Researcher: The target is an acyl carrier protein from Alphaproteobacteria: MAIADVNDILFKLSGIAAEHFGVAGLQLRESTTAADVPGWDSIAHIQLMLRVEEEFGIRFKTVEIGGVQNVGELARRVMDHLRQ

The starting antibody Fv, numbered sequentially along each chain, is: VH: DVQLQESGPSLVKPSQTLSLTCSVTGDLYIYYLMSWIRKFPGNRLEYMGYVLYDDDTNYNPSLKSRISITRDTSKNQYYLDLNSVTTEDTATYYCANLIRPYWGQGTLVTVSA VL: DIVLTQSPATLSVTPGNSVSLSCRASQSVRNNLHWYQQKSHESPRLLIKAATRLESGIPSRFSGSGSGTDFTLSINSVETEDFGMYFCQQNRGNLFTFGGGTKLEIK

Folding the sequences together gives this model.
């Protein structure tokens, strides 16, 4: 099985986030933080992370949900789960 | 597997505090948000509130003066306290994660003199 | 609060026929609208998430449509196991809310 690269994950995350936050054309970068995206509060973050779980077929641990500093970290967490 | 199980008294007298516990067994990643919901006689559901992984809470305004939702992650438990109950608080109480979603089995609490 | 209004309150149907249940939100919830089934003495069961996405393990006779404020749950060729309560639920706002429910009963 091919392992997804970070750019594929960022592309998918951007689509998920654009729909989730209602921001058309949103493109996430590794440096993007919750503060950079309107509406990314704690409840929206939990909902986003669970959408990511579903889209990628993965399950995050609690510390991974509350501890994400930026989208680069999120993308790396997704990659780690896909390799398992 | 993940299980949510409500526990507490099935009968509470008016003016007392209703206290329920939600115990979580299974995978660690379920407890980042926990909600309490109740179903009244006549099948109406009411969302009561939630507690998040960072202890932030949000409560139904109709209950805000009487409700407290807390957690103890070392025990993997979530708590509901509803003060000053009346017979109108008779309902089946559920803990649930409405995002993931998992539901407990529910526990019927009757408020009666 | 985002109020969800479900209609009809009761829907009587002969098994084999198709039905549609309505949920209207007081303000836009985009696609953050979910459908649950609850049978007597059971916990609610998720059927449709994000307005249109069928939950794993749910029969394909269930489908959801709509976005924003108007949502529909459709059941194609109702089976006897489908009778019970149906609720819409939104998680767009800070406080989640449920609709008042539709009772699906045998005609």
């Amino acid at each position: 099985m091919a392992i997804a690269d970070v750019n594929d994950i960022l592309f998918k995350l951007s689509g998920i986030a654009a729909e989730h936050f209602g921001v058309a054309g949103l493109q996430l970068r590794e440096s993007t933080t919750a503060a950079d995206v309107p509406g990314w509060d704690s409840i929206a973050h939990i909902q986003l992370m669970l959408r990511v779980e579903e889209e990628f077929g993965i399950r995050f641990k609690t510390v991974e949900i509350g501890g994400v500093q930026n989208v680069g970290e999120l993308a790396r967490r997704v990659m780690d789960h896909l390799r398992q | 597997d993940v299980q949510l199980q409500e526990s507490g008294p099935s009968l509470v007298k008016p003016s007392q505090t209703l206290s329920l516990t939600c115990s979580v067994t299974g995978d660690l990643y379920i407890y980042y948000l926990m909600s309490w919901i109740r179903k009244f006689p006549g099948n109406r559901l009411e969302y009561m509130g939630y507690v998040l992984y960072d202890d932030d809470t949000n409560y139904n305004p109709s209950l805000k003066s009487r409700i407290s939702i807390t957690r103890d992650t070392s025990k993997n438990q979530y708590y509901l306290d509803l003060n000053s109950v009346t017979t109108e608080d008779t309902a089946t109480y559920y803990c649930a994660n409405l995002i993931r979603p998992y539901w407990g089995q529910g526990t019927l609490v009757t408020v009666s003199a | 609060d985002i109020v969800l209004t479900q209609s009809p309150a009761t829907l009587s149907v002969t098994p084999g026929n198709s039905v549609s249940l309505s949920c209207r939100a007081s303000q836009s919830v985009r696609n953050n609208l979910h459908w649950y089934q609850q049978k007597s003495h059971e916990s609610p069961r998720l059927l449709i998430k994000a307005a249109t996405r069928l939950e794993s393990g749910i029969p394909s006779r269930f489908s959801g449509s709509g976005s924003g404020t108007d949502f529909t749950l459709s059941i194609n060729s109702v089976e006897t196991e489908d009778f019970g309560m149906y609720f819409c639920q939104q998680n767009r706002g800070n406080l989640f809310t449920f609709g008042g429910g539709t009772k699906l009963e045998i005609k």

Modeller: All structures here are computed, and any gain, loss or preservation of binding is likewise predicted rather than measured.

Researcher: The first round is VH Y29N/I99F with VL R53K. VH Tyr29 lies against target Arg59, Phe60 and Lys61, VH Ile99 against Gln47 and Leu50, and VL Arg53 pairs with Glu54 near Arg51. Should these go into affinity maturation?

Modeller: Yes, they are predicted to boost binding, so this becomes the parent sequence. VH Asn29 keeps target Lys61, and its backbone hydrogen-bonds to Thr62. VH Phe99 covers Ile46 and Leu50, while VL Lys53 retains the salt bridge without crowding Arg51. Better hydrophobic coverage and less repulsion could both contribute.

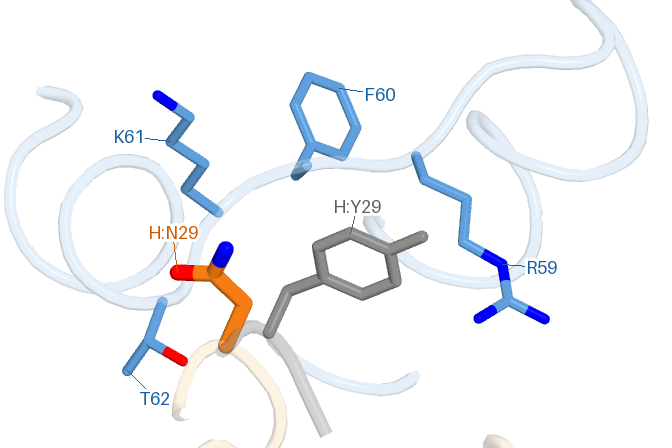
VH Y29N beside target Arg59, Phe60, Lys61 and Thr62, with the old side chain gray, the new one orange and target residues blue. In every panel, a dashed line is a polar contact in that particular model; the discussion ignores those that don't recur across predictions.

Researcher: Suppose VH Y31L/Y53T were present. The VH Tyr31 backbone bonds to target Thr62, and VH Tyr53 rests on Ile46 and Gly66. Would this be a poorer binder?

Modeller: No, it is predicted to be about as good, and the parent sequence stays. VH Leu31 keeps the backbone bond, while VH Thr53 trades both ring contacts for Thr62. Opposing effects may cancel.

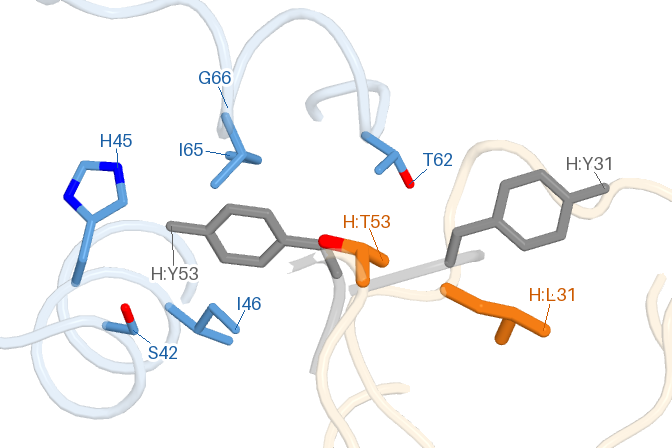
VH Y31L/Y53T with target Ser42, Ile46, Thr62 and Gly66.

Researcher: VH Tyr50 contacts target Ile43. VH Arg100 pairs with Glu53, lies along Arg59 and bonds to the Phe60 backbone. Does VH Y50V/R100Y help or hurt?

Modeller: It hurts predicted binding. VH Val50 falls short of the target. VH Tyr100 touches Leu50 and Arg59 but loses the salt bridge and hydrogen bond, which probably outweigh arginine's repulsion from Arg59.

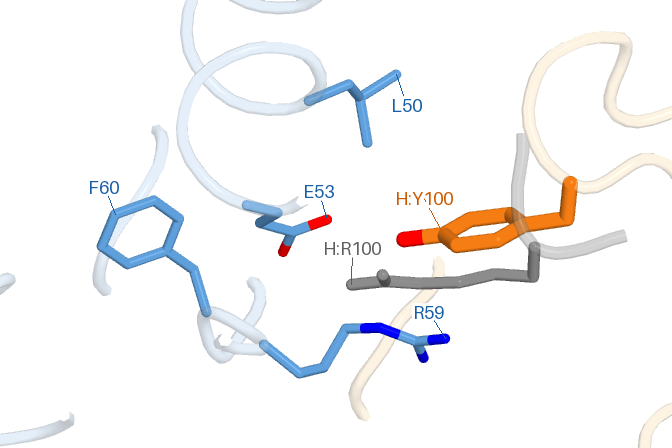
VH R100Y with target Leu50, Glu53, Arg59 and Phe60.

Researcher: Take VH Y31L alone, where the tyrosine's backbone bonds to target Thr62. Would it be preferred over the parent sequence?

Modeller: Yes, it is predicted to bind better and is carried forward. VH Leu31 only grazes Thr62, but VH Asp27 gains a salt bridge to Lys61 and VH Tyr32 reaches Phe60, so the loop may settle more favorably. This also suggests that VH Y53T offset the benefit earlier.

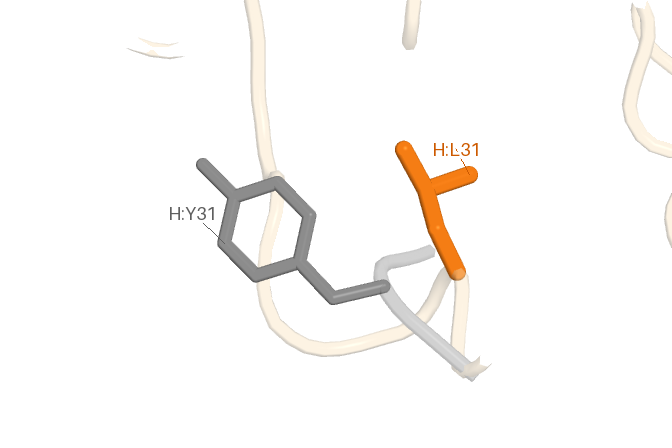
VH Y31L, with the old binder laid onto the new pose and no target residue close enough to draw.

Researcher: VH Leu28 brushes target Thr62, and the VL Asn91 backbone bonds to Gln47. Tell me whether VH L28S with VL N91D leaves binding better or worse.

Modeller: Better, by prediction, and both are kept. Their own contacts are unchanged, while VH Phe99 picks up target Ile43 and Ile46. Any benefit looks indirect, and neither mutation can be singled out.

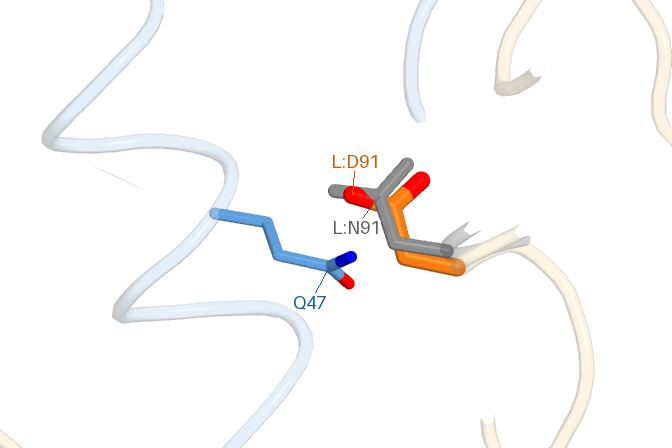
VL N91D beside target Gln47.

Researcher: VH Asn29 makes backbone bonds to target Thr62, VH Ile30 touches Arg59, and VH Leu31 skims Thr62. Should VH N29D/I30V/L31G go into affinity maturation?

Modeller: Yes, it seems to strengthen modelled binding and becomes the parent sequence. VH Asp29 forms a salt bridge with Arg59, VH Val30 lies lightly against Thr62, and the backbones of VH Ser28 and Gly31 bond to Thr62. Charge pairing and glycine's flexibility may compensate for VH Tyr32 losing Leu50, Glu53 and Phe60.

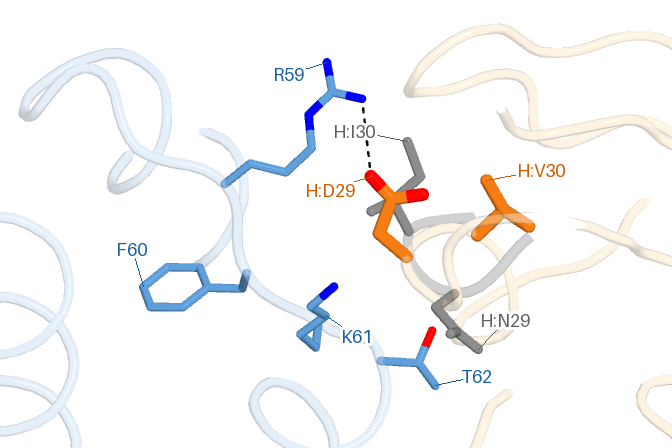
VH N29D/I30V with target Arg59, Phe60, Lys61 and Thr62.

Researcher: Suppose we add VH D27Y/Y50L. VH Asp27 pairs with target Lys61, and VH Tyr50 meets Ile43. Would the binder be poorer?

Modeller: Yes, a poorer one is predicted. Neither replacement holds a steady contact, and VH Leu52 loses Ile46. Tyrosine cannot supply the charge at VH 27, and leucine, like valine, seems to lack the reach at VH 50.

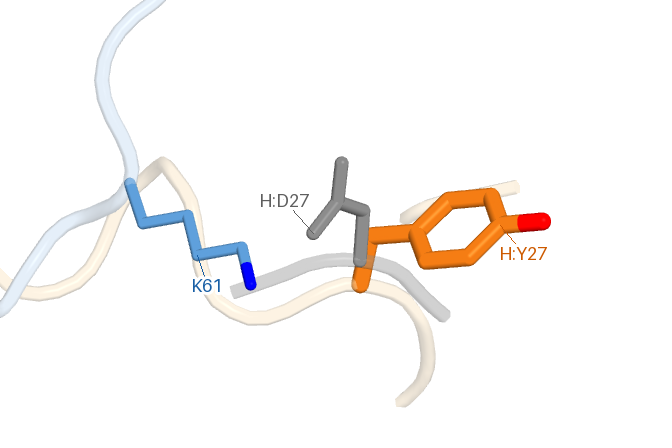
VH D27Y near target Lys61.

Researcher: VH Leu33 touches target Ile46, and VH Tyr53 spans Ser42, Ile46 and Gly66. Does VH L33R/Y53H help or hurt?

Modeller: It hurts greatly in the prediction. The complex cannot be placed reliably, so its contacts are unknown. A charge beside hydrophobic Ile46 and a smaller, more polar ring are both plausible causes.

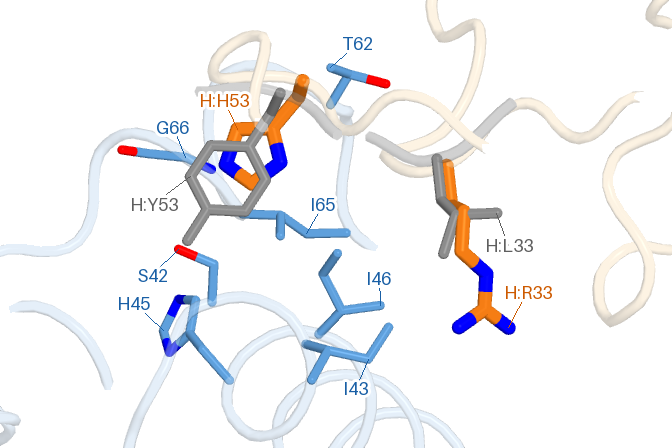
VH L33R/Y53H laid onto the earlier design's pose, near target Ser42, Ile43, Ile46 and Gly66.

Researcher: Consider VH D29T/Y53H with VL D91S. VH Asp29 pairs with target Arg59, VH Tyr53 covers Ser42, Ile46 and Gly66, and the VL Asp91 backbone bonds to Gln47. Would this variant be preferred?

Modeller: No, the parent sequence is predicted to bind far better. VH Thr29 touches Arg59 without a salt bridge, VH His53 retains only Gly66, and VL Ser91 keeps the backbone bond. VH Asp27 also loses its pairing with Lys61, and VH Phe99 loses Ile46, so charge pairing and packing probably both suffer.

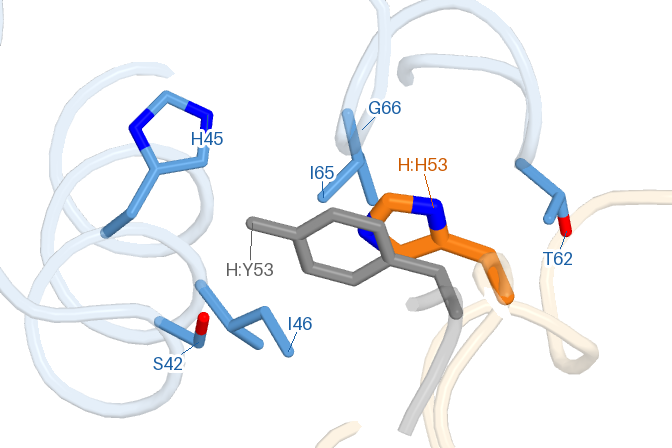
VH Y53H with target Ser42, Ile46 and Gly66.

Researcher: VH Tyr32 contacts target Ile46, Ile65 and Thr62, VH Leu52 covers Ser42, Ile43 and Ile46, and VL Phe96 grazes Ile43. Is binding better or worse with VH Y32Q/L52V and VL F96Y?

Modeller: Worse, as modelled. VH Gln32 keeps both isoleucines but loses the backbone bond to Thr62, VH Val52 reaches only Ile46, and VL Tyr96 skims Ile43 and Gln47. Smaller or more polar side chains likely cover this greasy surface less well.

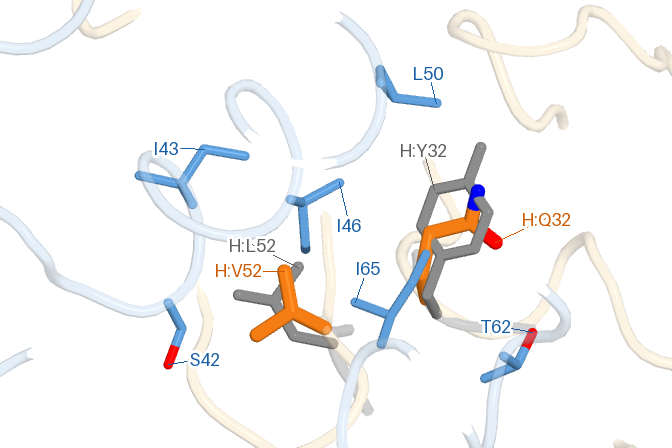
VH Y32Q/L52V with target Ser42, Ile43, Ile46, Thr62 and Ile65.

Researcher: VH Leu33 sits against target Ile46, while VH Asp56 has no stable contact. Should VH L33I/D56I go into affinity maturation?

Modeller: Yes, predicted binding improves, giving a new parent sequence. VH Ile33 only brushes Ile43, and VH Ile56 brushes Ser42. However, VH Phe99 and VL Phe96 now both settle against Ile43, which may outweigh the loss of VH Asp27's salt bridge to Lys61.

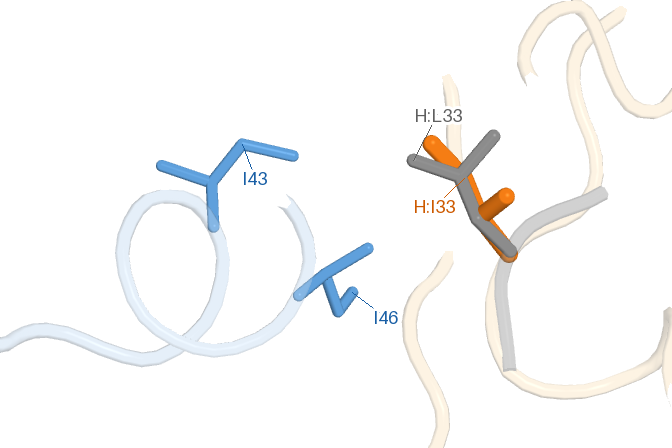
VH L33I with target Ile43 and Ile46.

Researcher: Suppose VH D27K/F99E and VL R30M were present. VH Asp27 grazes target Thr62, VH Phe99 spans Ile43, Ile46, Gln47 and Leu50, and VL Arg30 bonds to the Glu19 backbone. Would binding be poorer?

Modeller: Yes, it is expected to be poorer. VH Lys27 and VL Met30 make no lasting contact, and VH Glu99 keeps only Leu50. A carboxylate is probably ill suited to this largely hydrophobic helix face, though the other mutations may contribute.

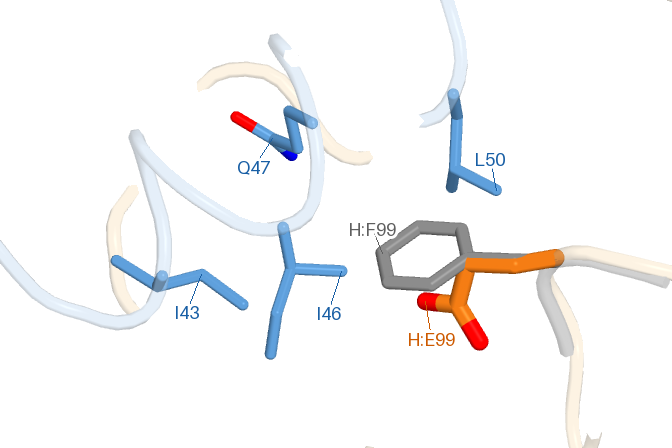
VH F99E with target Ile43, Ile46, Gln47 and Leu50.

Researcher: VH Tyr32 lies on target Ile46 and Ile65, and VL Asn32 just reaches Gln47. Does VH Y32D with VL N32D help or hurt?

Modeller: The prediction is that it hurts. VL Asp32 gains a salt bridge to Arg51, but VL Arg92 now sits near that same positive charge. VH Asp32 keeps Ile46 and gains a backbone bond to Thr62, yet loses Ile65. Placing an acid against isoleucine may cost more than the new bonds return.

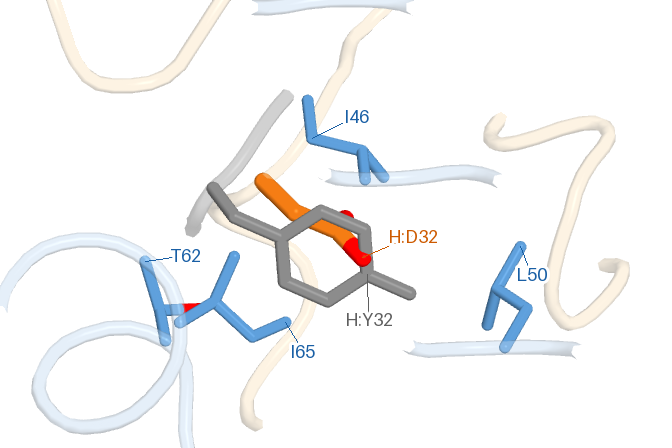
VH Y32D with target Ile46, Leu50, Thr62 and Ile65.

Researcher: The backbones of VH Gly31 and VL Asp91 bond to target Thr62 and Gln47, respectively. Would VH G31A with VL D91Q be preferred?

Modeller: No, predicted binding is far better for the parent sequence. VL Gln91 keeps its bond, but VH Ala31 only skims Thr62. Backbone bonds involving VH Ser28 with Thr62 and VH Arg100 with Phe60 also disappear. The loop's present shape may need glycine, although VL D91Q could share responsibility.

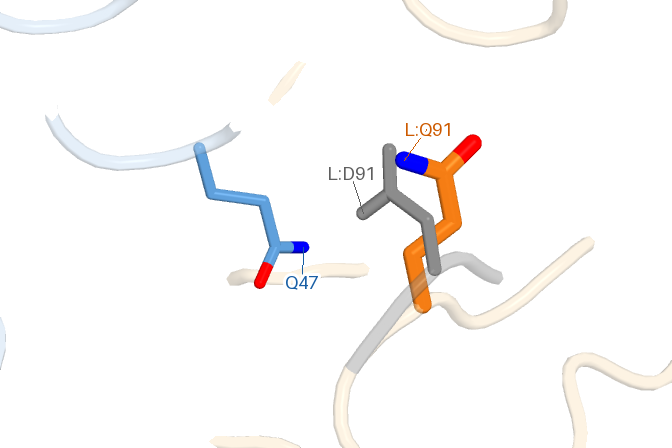
VL D91Q beside target Gln47.

Researcher: VH Tyr32 touches target Ile46 and Ile65, VH Tyr53 covers Ser42, Ile46 and Gly66, and VH Asp54 hydrogen-bonds to Ser42. Tell me whether VH Y32F/Y53S/D54N leaves binding better or worse.

Modeller: Worse, according to the prediction. VH Phe32 preserves both contacts, but VH Ser53 loses touch with the target and VH Asn54 merely grazes Ser42. The missing ring and hydrogen bond are the likelier causes.

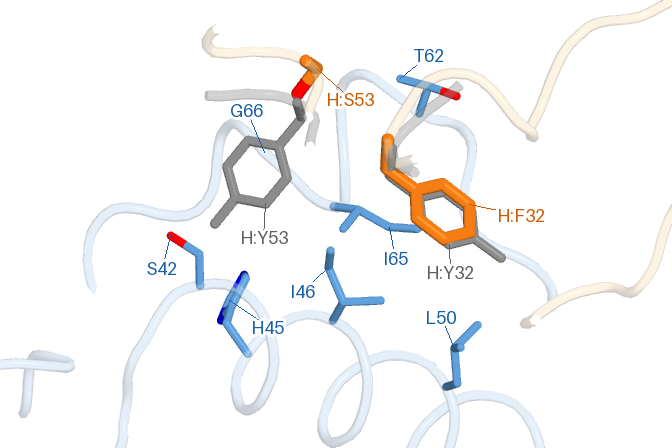
VH Y32F/Y53S with target Ser42, Ile46, Ile65 and Gly66.

Researcher: Which design comes out best overall?

Modeller: The one carrying VH L28S/Y29D/I30V/Y31G/L33I/D56I/I99F and VL R53K/N91D. It has a confidently modelled interface and is predicted to bind far better than the start: VH: DVQLQESGPSLVKPSQTLSLTCSVTGDSDVGYIMSWIRKFPGNRLEYMGYVLYDDITNYNPSLKSRISITRDTSKNQYYLDLNSVTTEDTATYYCANLFRPYWGQGTLVTVSA VL: DIVLTQSPATLSVTPGNSVSLSCRASQSVRNNLHWYQQKSHESPRLLIKAATKLESGIPSRFSGSGSGTDFTLSINSVETEDFGMYFCQQDRGNLFTFGGGTKLEIK

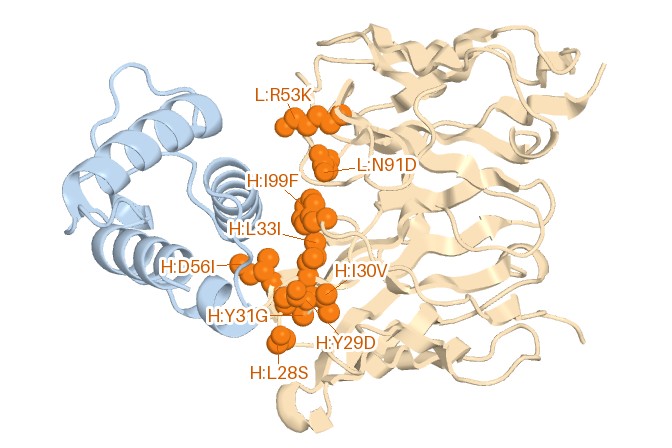
The whole final complex, with the target pale blue, the binder pale orange and side chains that differ from the start as orange spheres.

Researcher: What does this target want from a binder?

Modeller: The predictions favor large hydrophobic and aromatic side chains over target Ile43, Ile46, Leu50 and Ile65, supplied by VH Tyr32, Tyr50, Leu52, Tyr53 and Phe99, plus VL Phe96. Around that patch they favor complementary charges: VH Asp29 for target Arg59, VH Arg100 for Glu53 and VL Lys53 for Glu54. Small residues at VH 28, 30 and 31 appear to let the backbone bond to Thr62, while VH Asp54, VL Arg30 and VL Asp91 add hydrogen bonds to Ser42, Glu19 and Gln47.

Most mutations came in groups, so individual contributions remain uncertain. Still, the predictions argue against putting charges at VH 32, 33 or 99, shrinking VH 50, 52 or 53, or giving up the salt bridges at VH 29 and 100.